Q: The target is RNA 2',3'-cyclic phosphodiesterase from the Parcubacteria group: MMHRIFIAINLPEDIKKQLIGYQKKIEGLFQPPVPIRWTHKDNLHITLEFLGNLSDDEVAKVCRDTEEFAKNHEPFTITLDKISYGPSNKIPPRMVWVSGPKITELNLIPHITLGRIKMWEFRQIDPEERPQINEDVNLIFEVISIEVMESALKKGGPNYTILESCPLQNL

The starting nanobody, numbered sequentially, is: EVQLVESGGGLVQAGGSLRLSCAASGSIHLIIGMGWYRQAPGKQRVVVASINKDGDTYYSNSVKGRFTISRDNAKNTVYLQMNSLKPEDTAVYYCWLRSLLNMQYWGQGTQVTVSS

Structure prediction before any mutation:
Amino acid sequence: MMHRIFIAINLPEDIKKQLIGYQKKIEGLFQPPVPIRWTHKDNLHITLEFLGNLSDDEVAKVCRDTEEFAKNHEPFTITLDKISYGPSNKIPPRMVWVSGPKITELNLIPHITLGRIKMWEFRQIDPEERPQINEDVNLIFEVISIEVMESALKKGGPNYTILESCPLQNL
Amino acid sequence: EVQLVESGGGLVQAGGSLRLSCAASGSIHLIIGMGWYRQAPGKQRVVVASINKDGDTYYSNSVKGRFTISRDNAKNTVYLQMNSLKPEDTAVYYCWLRSLLNMQYWGQGTQVTVSS
Repeated sequence: MMHRIFIAINLPEDIKKQLIGYQKKIEGLFQPPVPIRWTHKDNLHITLEFLGNLSDDEVAKVCRDTEEFAKNHEPFTITLDKISYGPSNKIPPRMVWVSGPKITELNLIPHITLGRIKMWEFRQIDPEERPQINEDVNLIFEVISIEVMESALKKGGPNYTILESCPLQNL
Repeated sequence: EVQLVESGGGLVQAGGSLRLSCAASGSIHLIIGMGWYRQAPGKQRVVVASINKDGDTYYSNSVKGRFTISRDNAKNTVYLQMNSLKPEDTAVYYCWLRSLLNMQYWGQGTQVTVSS
């Protein structure tokens, strides 16, 4: 059986609540109909790696290797400081996301997708009339675990399940 | 810890063949990709060939048709069959492995010398 797997950092409840507030703030910049499909609160996360379709045996290996990674890394802090259109090199953009400085422990730039742009509707807005999105934020939280996630595509969007939560370790 | 053990390098005459192998051991269970890089004296390390977990292969233009990468998943081993060797193939060949979360590992390198 094949499973769609990714590795992620899940967010504290207070951070998710703040992000929902920012979704509403950004929504207010658009005239209805708003050309953004907003990410549900329960789906807000930072993706560390997409692994694609894996067999049951491969999923078991991912869980073991992710546990080993977590055992060798300490808790760390993520800062998110800007909401903008994304990705930064796409015109027109594909999403609205929040980002922050590079996470040195993982050698990656963190992003949380706040919403995905409905491309047909967005393209109907003249480029000069498209809202600029350049919101400074200050969201800071500690990462104490990383999760192996399964994704299932359903009507209404993806459904995510935590297969394993892997605590980071004080070394 | 993860260890990559390379073998099969050496001295060969132009037109000859060598087979490099690299075995991965240690606390790693899912290998996303394995491959070979090489570094000639005074030059930067460059990709030669790679293979991912799904069996997709990549070859640099300089080795296409002459080199073949393969793997034995049961042994966590990657091979590089190098045929029709040229003096320009002379380099230190490094085994490379990519695992989850962008973890990368390198072997110590094995010298390949192709005499004219």

A: All structures and outcomes here come from prediction, not measurement.

Q: In the binder's CDR1, His29 touches target Lys61, Arg64 and Asp65, and Leu30 touches target Glu58, Lys61 and Asp65. Do His29→Gly and Leu30→Thr make it stick better?

A: No, predicted binding stays roughly level, so the baseline stands. Gly29 loses most contact, but Thr30 meets target Val62 and hydrogen-bonds to Asp65, perhaps compensating.

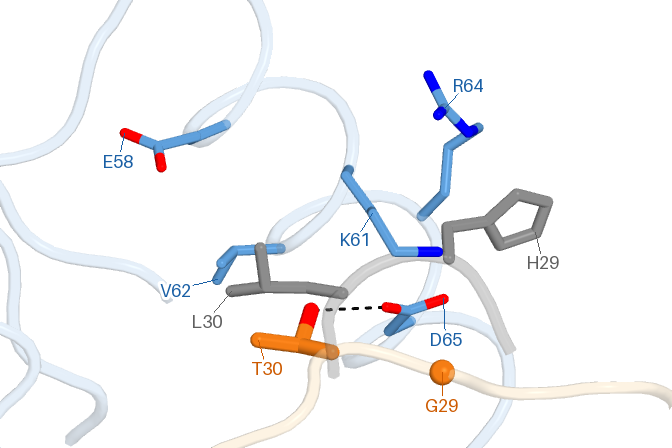
His29→Gly and Leu30→Thr by target Lys61, Val62 and Asp65, with old side chains gray, new ones orange and target residues blue. The close-ups each come from a single predicted structure, whose polar contacts are dashed; the text goes by what most predictions agree on, which may be fewer bonds.

Q: Ile28 grazes target Asp65, Lys53 salt-bridges target Glu58, and CDR3's Leu101 rests against target Ile7, Leu48 and Phe69. Would Ile28→Asn, Lys53→Tyr and Leu101→His destabilise the complex?

A: Yes, likely severely. No reliable pose emerges, possibly because both a charge pair and hydrophobic packing are lost.

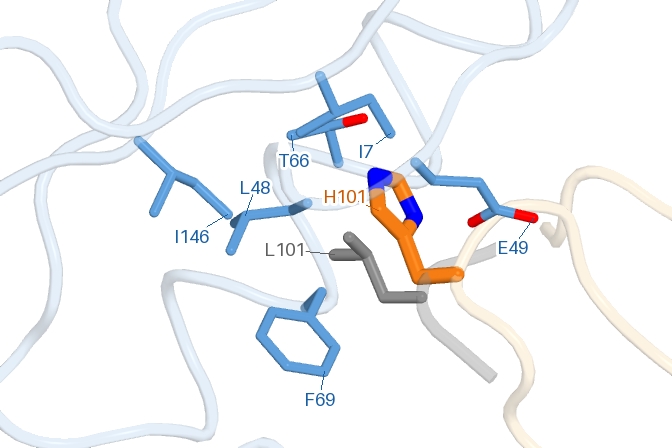
Leu101→His overlaid on the baseline pose, near target Ile7, Leu48 and Phe69.

Q: Would Leu30→Phe, Lys53→His and Leu101→Gln, at positions touching target Lys61, Glu58 and Phe69 respectively, improve our hit?

A: No, a large predicted setback, with no dependable pose. Polar glutamine may suit Leu101's greasy patch poorly.

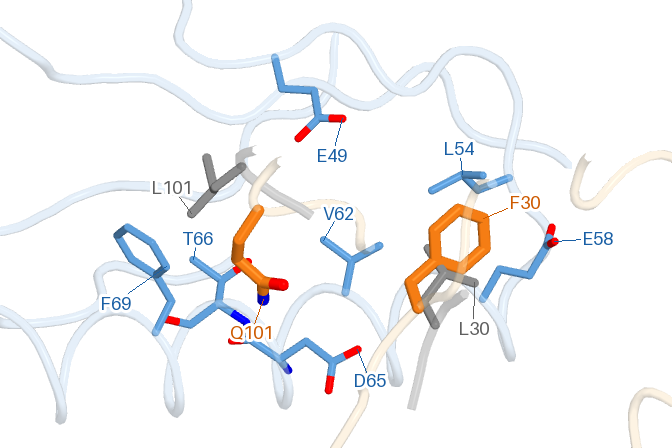
Leu101→Gln and Leu30→Phe overlaid on the baseline pose, near target Leu54, Val62 and Phe69.

Q: His29 hydrogen-bonds to target Asp65, Ile32 brushes target Leu51, and Arg98 salt-bridges target Glu49. Do His29→Asn, Ile32→Ser and Arg98→Tyr strengthen binding?

A: No, predicted binding is far worse, and the binder's placement is uncertain. The lost salt bridge may contribute, but no replacement is isolated.

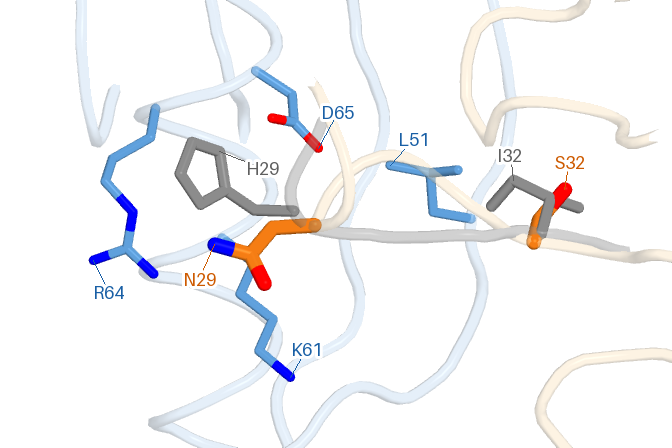
His29→Asn and Ile32→Ser overlaid on the baseline pose, near target Leu51 and Asp65.

Q: Ile28 skims target Asp65, and Asn102 skims target Glu49 and Asn107. Would you expect Ile28→Pro and Asn102→Gln to destabilise the complex?

A: No, stability likely stays the same, and the baseline is kept. Both new residues make only glancing contact, which probably explains it.

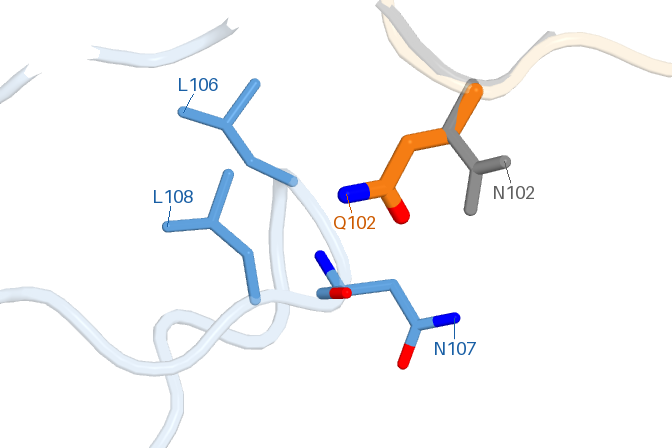
Asn102→Gln beside target Leu106, Asn107 and Leu108.

Q: His29 lies along the target helix at Asp65, CDR2's Lys53 pairs with target Glu58, and Met103 leans on target Phe69. Would swapping to His29→Tyr, Lys53→Arg and Met103→Arg improve our hit?

A: Yes, a predicted improvement, and this candidate becomes the baseline. Tyr29 covers target Asp65, Glu68 and Phe69, hydrogen-bonding to the last one's backbone. Arg53 keeps the salt bridge, while Arg103 finds no steady partner. The tyrosine's longer reach may help, though the credit cannot be separated.

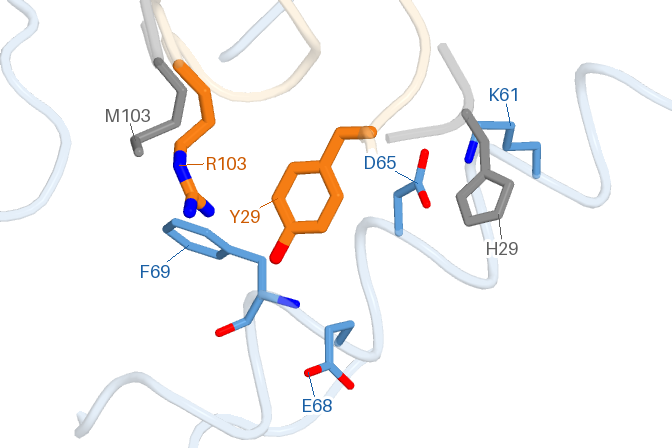
His29→Tyr and Met103→Arg near target Asp65, Glu68 and Phe69, with the old binder overlaid on the new pose.

Q: Ile32 now touches target Glu49, Leu100 nestles among target Ile7, Glu49, Leu51, Val62 and Asp65, and Asn102 hydrogen-bonds to target Asn107's backbone. Would Ile32→Phe, Leu100→Gly and Asn102→Gln destabilise the complex?

A: Yes, likely by a lot, leaving no trustworthy pose. Glycine may remove packing and loosen CDR3, or phenylalanine may crowd the interface.

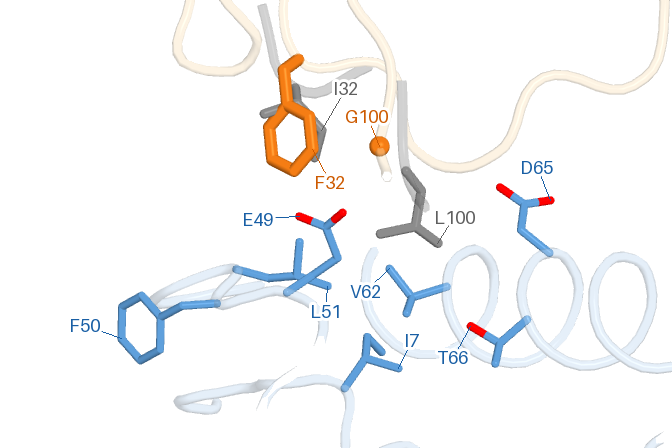
Leu100→Gly and Ile32→Phe near target Ile7, Glu49 and Leu51.

Q: Tyr29 and Leu101 both touch target Phe69, and Leu100 touches target Leu51. Would a candidate with Tyr29→Phe, Leu100→Ser and Leu101→Val beat the baseline?

A: No, a major predicted setback. The binder docks differently: Phe29 takes over much of Leu100's site, Ser100 hydrogen-bonds to target Asp65, and Val101 meets target Val62. The leucines may have helped set the orientation.

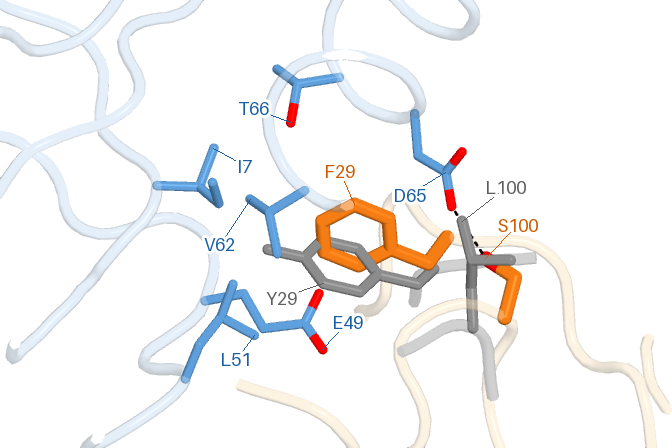
Tyr29→Phe and Leu100→Ser near target Ile7, Leu51 and Asp65, with the old binder overlaid on the new pose.

Q: Leu30 contacts target Lys61 and Asp65, Arg53 pairs with target Glu58, and Leu100 sits between target strands and helix. Do Leu30→Phe, Arg53→Asn and Leu100→Pro tighten binding?

A: No, predicted binding hardly moves, so the baseline stays. Phe30 spreads across target Leu54, Glu58, Lys61, Val62 and Asp65. However, Asn53 offers only a hydrogen bond to target Glu58, and Pro100 makes faint contact, so gains and losses may cancel.

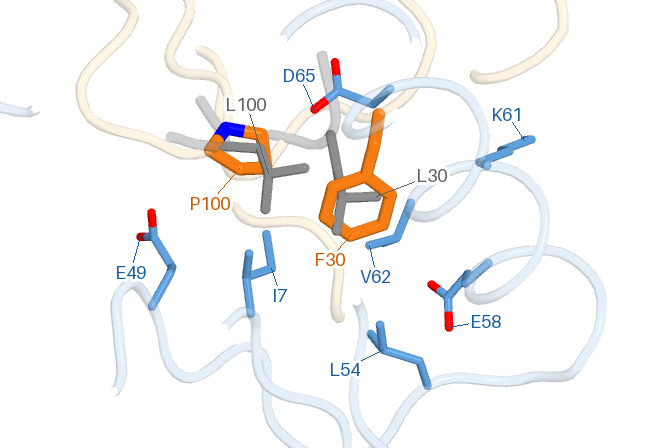
Leu30→Phe and Leu100→Pro near target Leu54, Val62 and Asp65.

Q: Tyr29 hydrogen-bonds to target Phe69's backbone, and Leu101 sits against target Ile7 and Phe69. Would just Tyr29→Phe and Leu101→Val destabilise the complex?

A: Yes, likely greatly, with no convincing pose even though Leu100 remains. The missing hydroxyl, valine's shorter reach or both could be responsible.

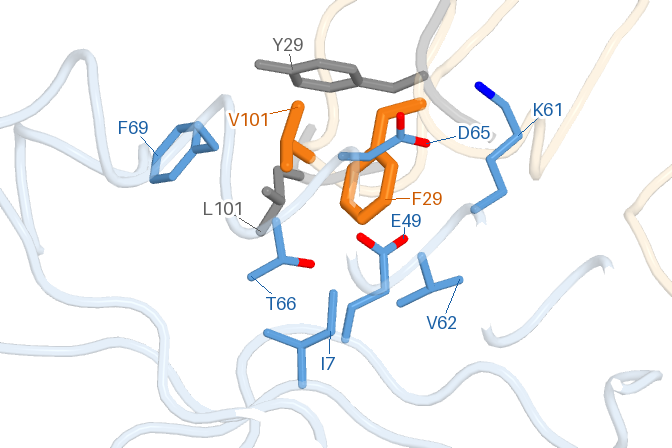
Tyr29→Phe and Leu101→Val overlaid on the baseline pose, near target Ile7 and Phe69.

Q: Ile28 has a backbone hydrogen bond with target Lys61, while Arg53 and Asn102 engage target Glu58 and Asn107. Would Ile28→Tyr, Arg53→His and Asn102→Gly improve our hit?

A: No, a large setback is predicted, and the pose is unresolved. Histidine, shorter and mostly neutral, probably cannot keep the salt bridge, though the other replacements may matter too.

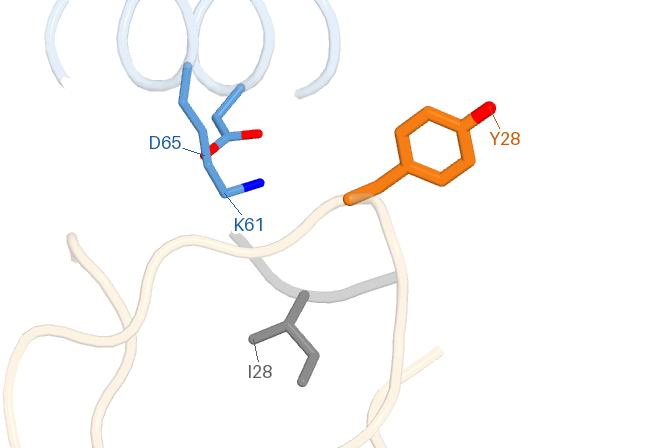
Ile28→Tyr overlaid on the baseline pose, near target Lys61 and Asp65.

Q: Tyr29 lies against target Asp65 and Glu68, and Arg53 pairs with target Glu58. Do Tyr29→Asp and Arg53→Phe make the binder stick better?

A: No, predicted binding is much worse, without a credible pose. Adding a negative charge and removing a positive one probably suits this acidic helix badly.

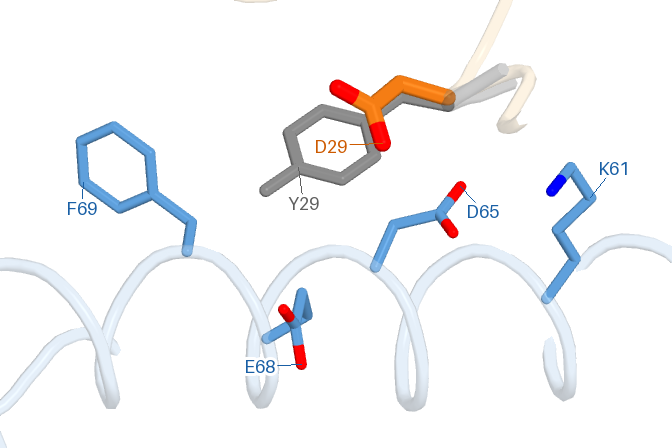
Tyr29→Asp overlaid on the baseline pose, near target Asp65 and Glu68.

Q: Tyr29, Ile32 and Leu100 touch target Phe69, Glu49 and Leu51 respectively. Would Tyr29→Asn, Ile32→Tyr and Leu100→Tyr destabilise the complex?

A: Yes, likely severely, and no clear arrangement emerges. Two new rings may overcrowd the target strand around Glu49 and Leu51.

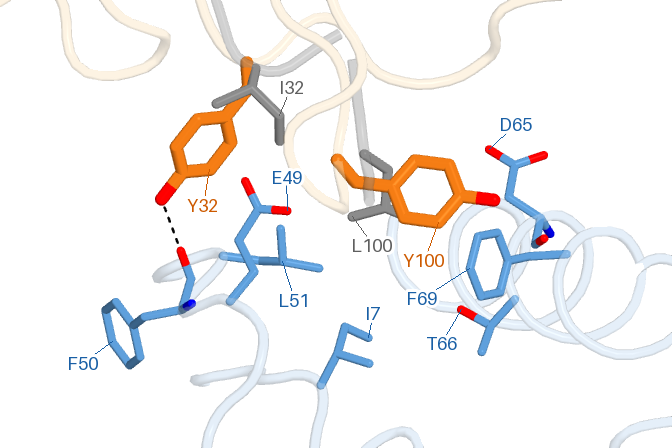
Leu100→Tyr and Ile32→Tyr near target Glu49, Phe50 and Leu51.

Q: Leu30 rests on target Lys61, and Arg98 salt-bridges target Glu49. Would swapping to Leu30→Phe and Arg98→Lys improve our hit?

A: Yes, a predicted improvement and the new baseline. Phe30 contacts target Leu51, Leu54, Glu58, Lys61 and Val62, while Lys98 only grazes target Glu49. Burying the ring against hydrophobic residues plausibly outweighs the lost salt bridge.

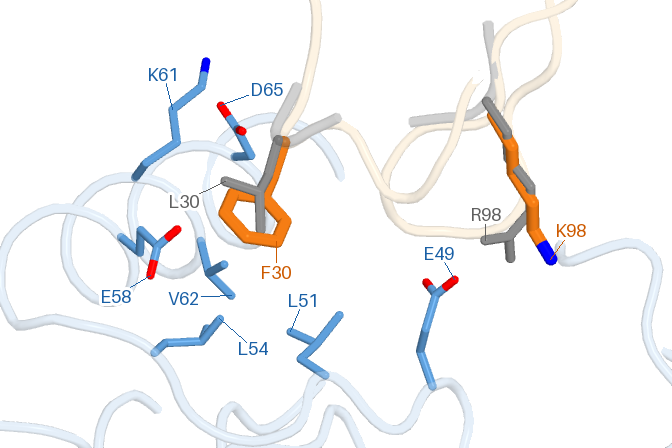
Leu30→Phe and Arg98→Lys near target Glu49, Leu51, Leu54 and Val62.

Q: Ile31 has no lasting target contact, Ser99 brushes target Glu49, and Leu100 touches target Leu51, Val62 and Asp65. Do Ile31→Val, Ser99→Leu and Leu100→Pro strengthen binding?

A: Yes, predicted binding improves, making this the baseline. Val31 stays clear, Leu99 grazes target Asp65, and Pro100 rests against it. Tyr29 trades target Phe69 for Arg64, and binder Ser27 reaches target Glu68. These contacts don't clearly explain the gain; proline may stiffen CDR3.

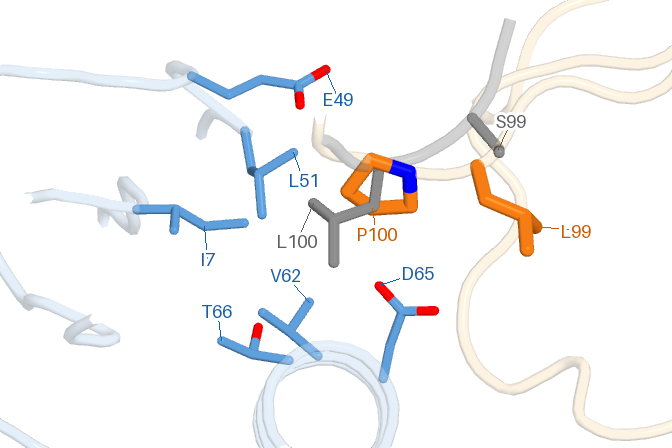
Leu100→Pro and Ser99→Leu near target Glu49, Leu51 and Asp65.

Q: Tyr29 covers target Arg64, Asp65 and Glu68, and Arg53 salt-bridges target Glu58, close to the target's like-charged Lys61. Do Tyr29→Asn and Arg53→Ser help it stick?

A: No, predicted binding worsens. Asn29 stays on the helix and hydrogen-bonds to target Glu68, but Ser53 loses contact, and binder Asp54 sits near target Glu58. Repulsion may be replacing attraction there.

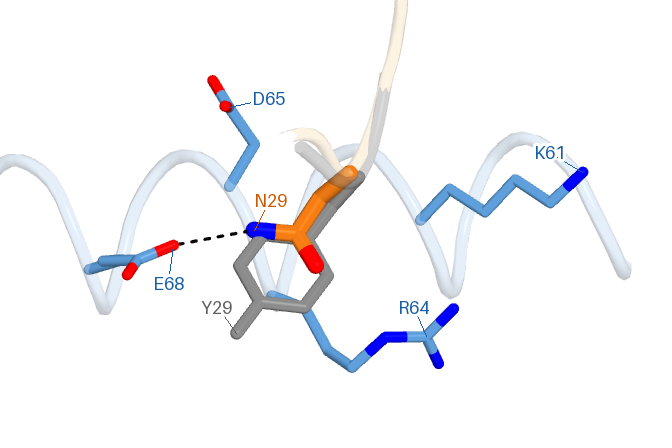
Tyr29→Asn beside target Arg64, Asp65 and Glu68.

Q: Which candidate comes out best?

A: The one carrying His29→Tyr, Leu30→Phe, Ile31→Val, Lys53→Arg, Arg98→Lys, Ser99→Leu, Leu100→Pro and Met103→Arg. It has a confidently modelled interface and is predicted to be far better than the start: EVQLVESGGGLVQAGGSLRLSCAASGSIYFVIGMGWYRQAPGKQRVVVASINRDGDTYYSNSVKGRFTISRDNAKNTVYLQMNSLKPEDTAVYYCWLKLPLNRQYWGQGTQVTVSS

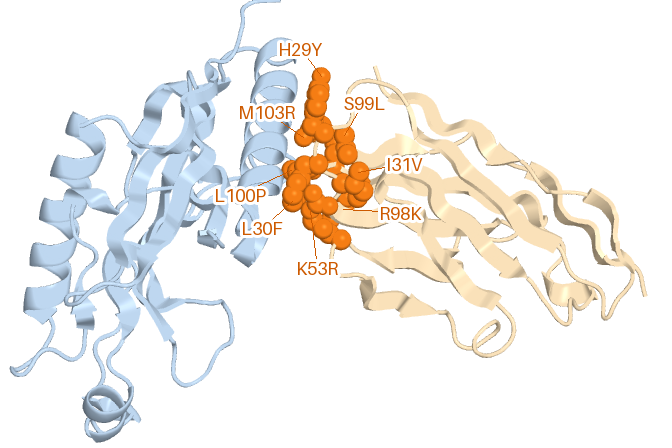
The final complex, with the target pale blue, the binder pale orange and side chains that differ from the start as orange spheres.

Q: What does this target want from a binder?

A: The predictions favor aromatic rings in CDR1: Tyr29 along the target helix, and Phe30 against target Leu51, Leu54 and Val62. They favor a positive charge at binder position 53, facing target Glu58. In CDR3, they favor Leu101 against target Ile7, Leu48 and Phe69, with leucine or proline before it. In the best design, Asn102 also hydrogen-bonds to the target backbone at Leu106 and Asn107, and binder Arg103 salt-bridges target Asp65.

Since replacements always come in groups, individual preferences are inferences. Still, the predictions argue against replacing the binder's Leu101 or Ile32, putting an acid at 29, or using an aromatic side chain at 53.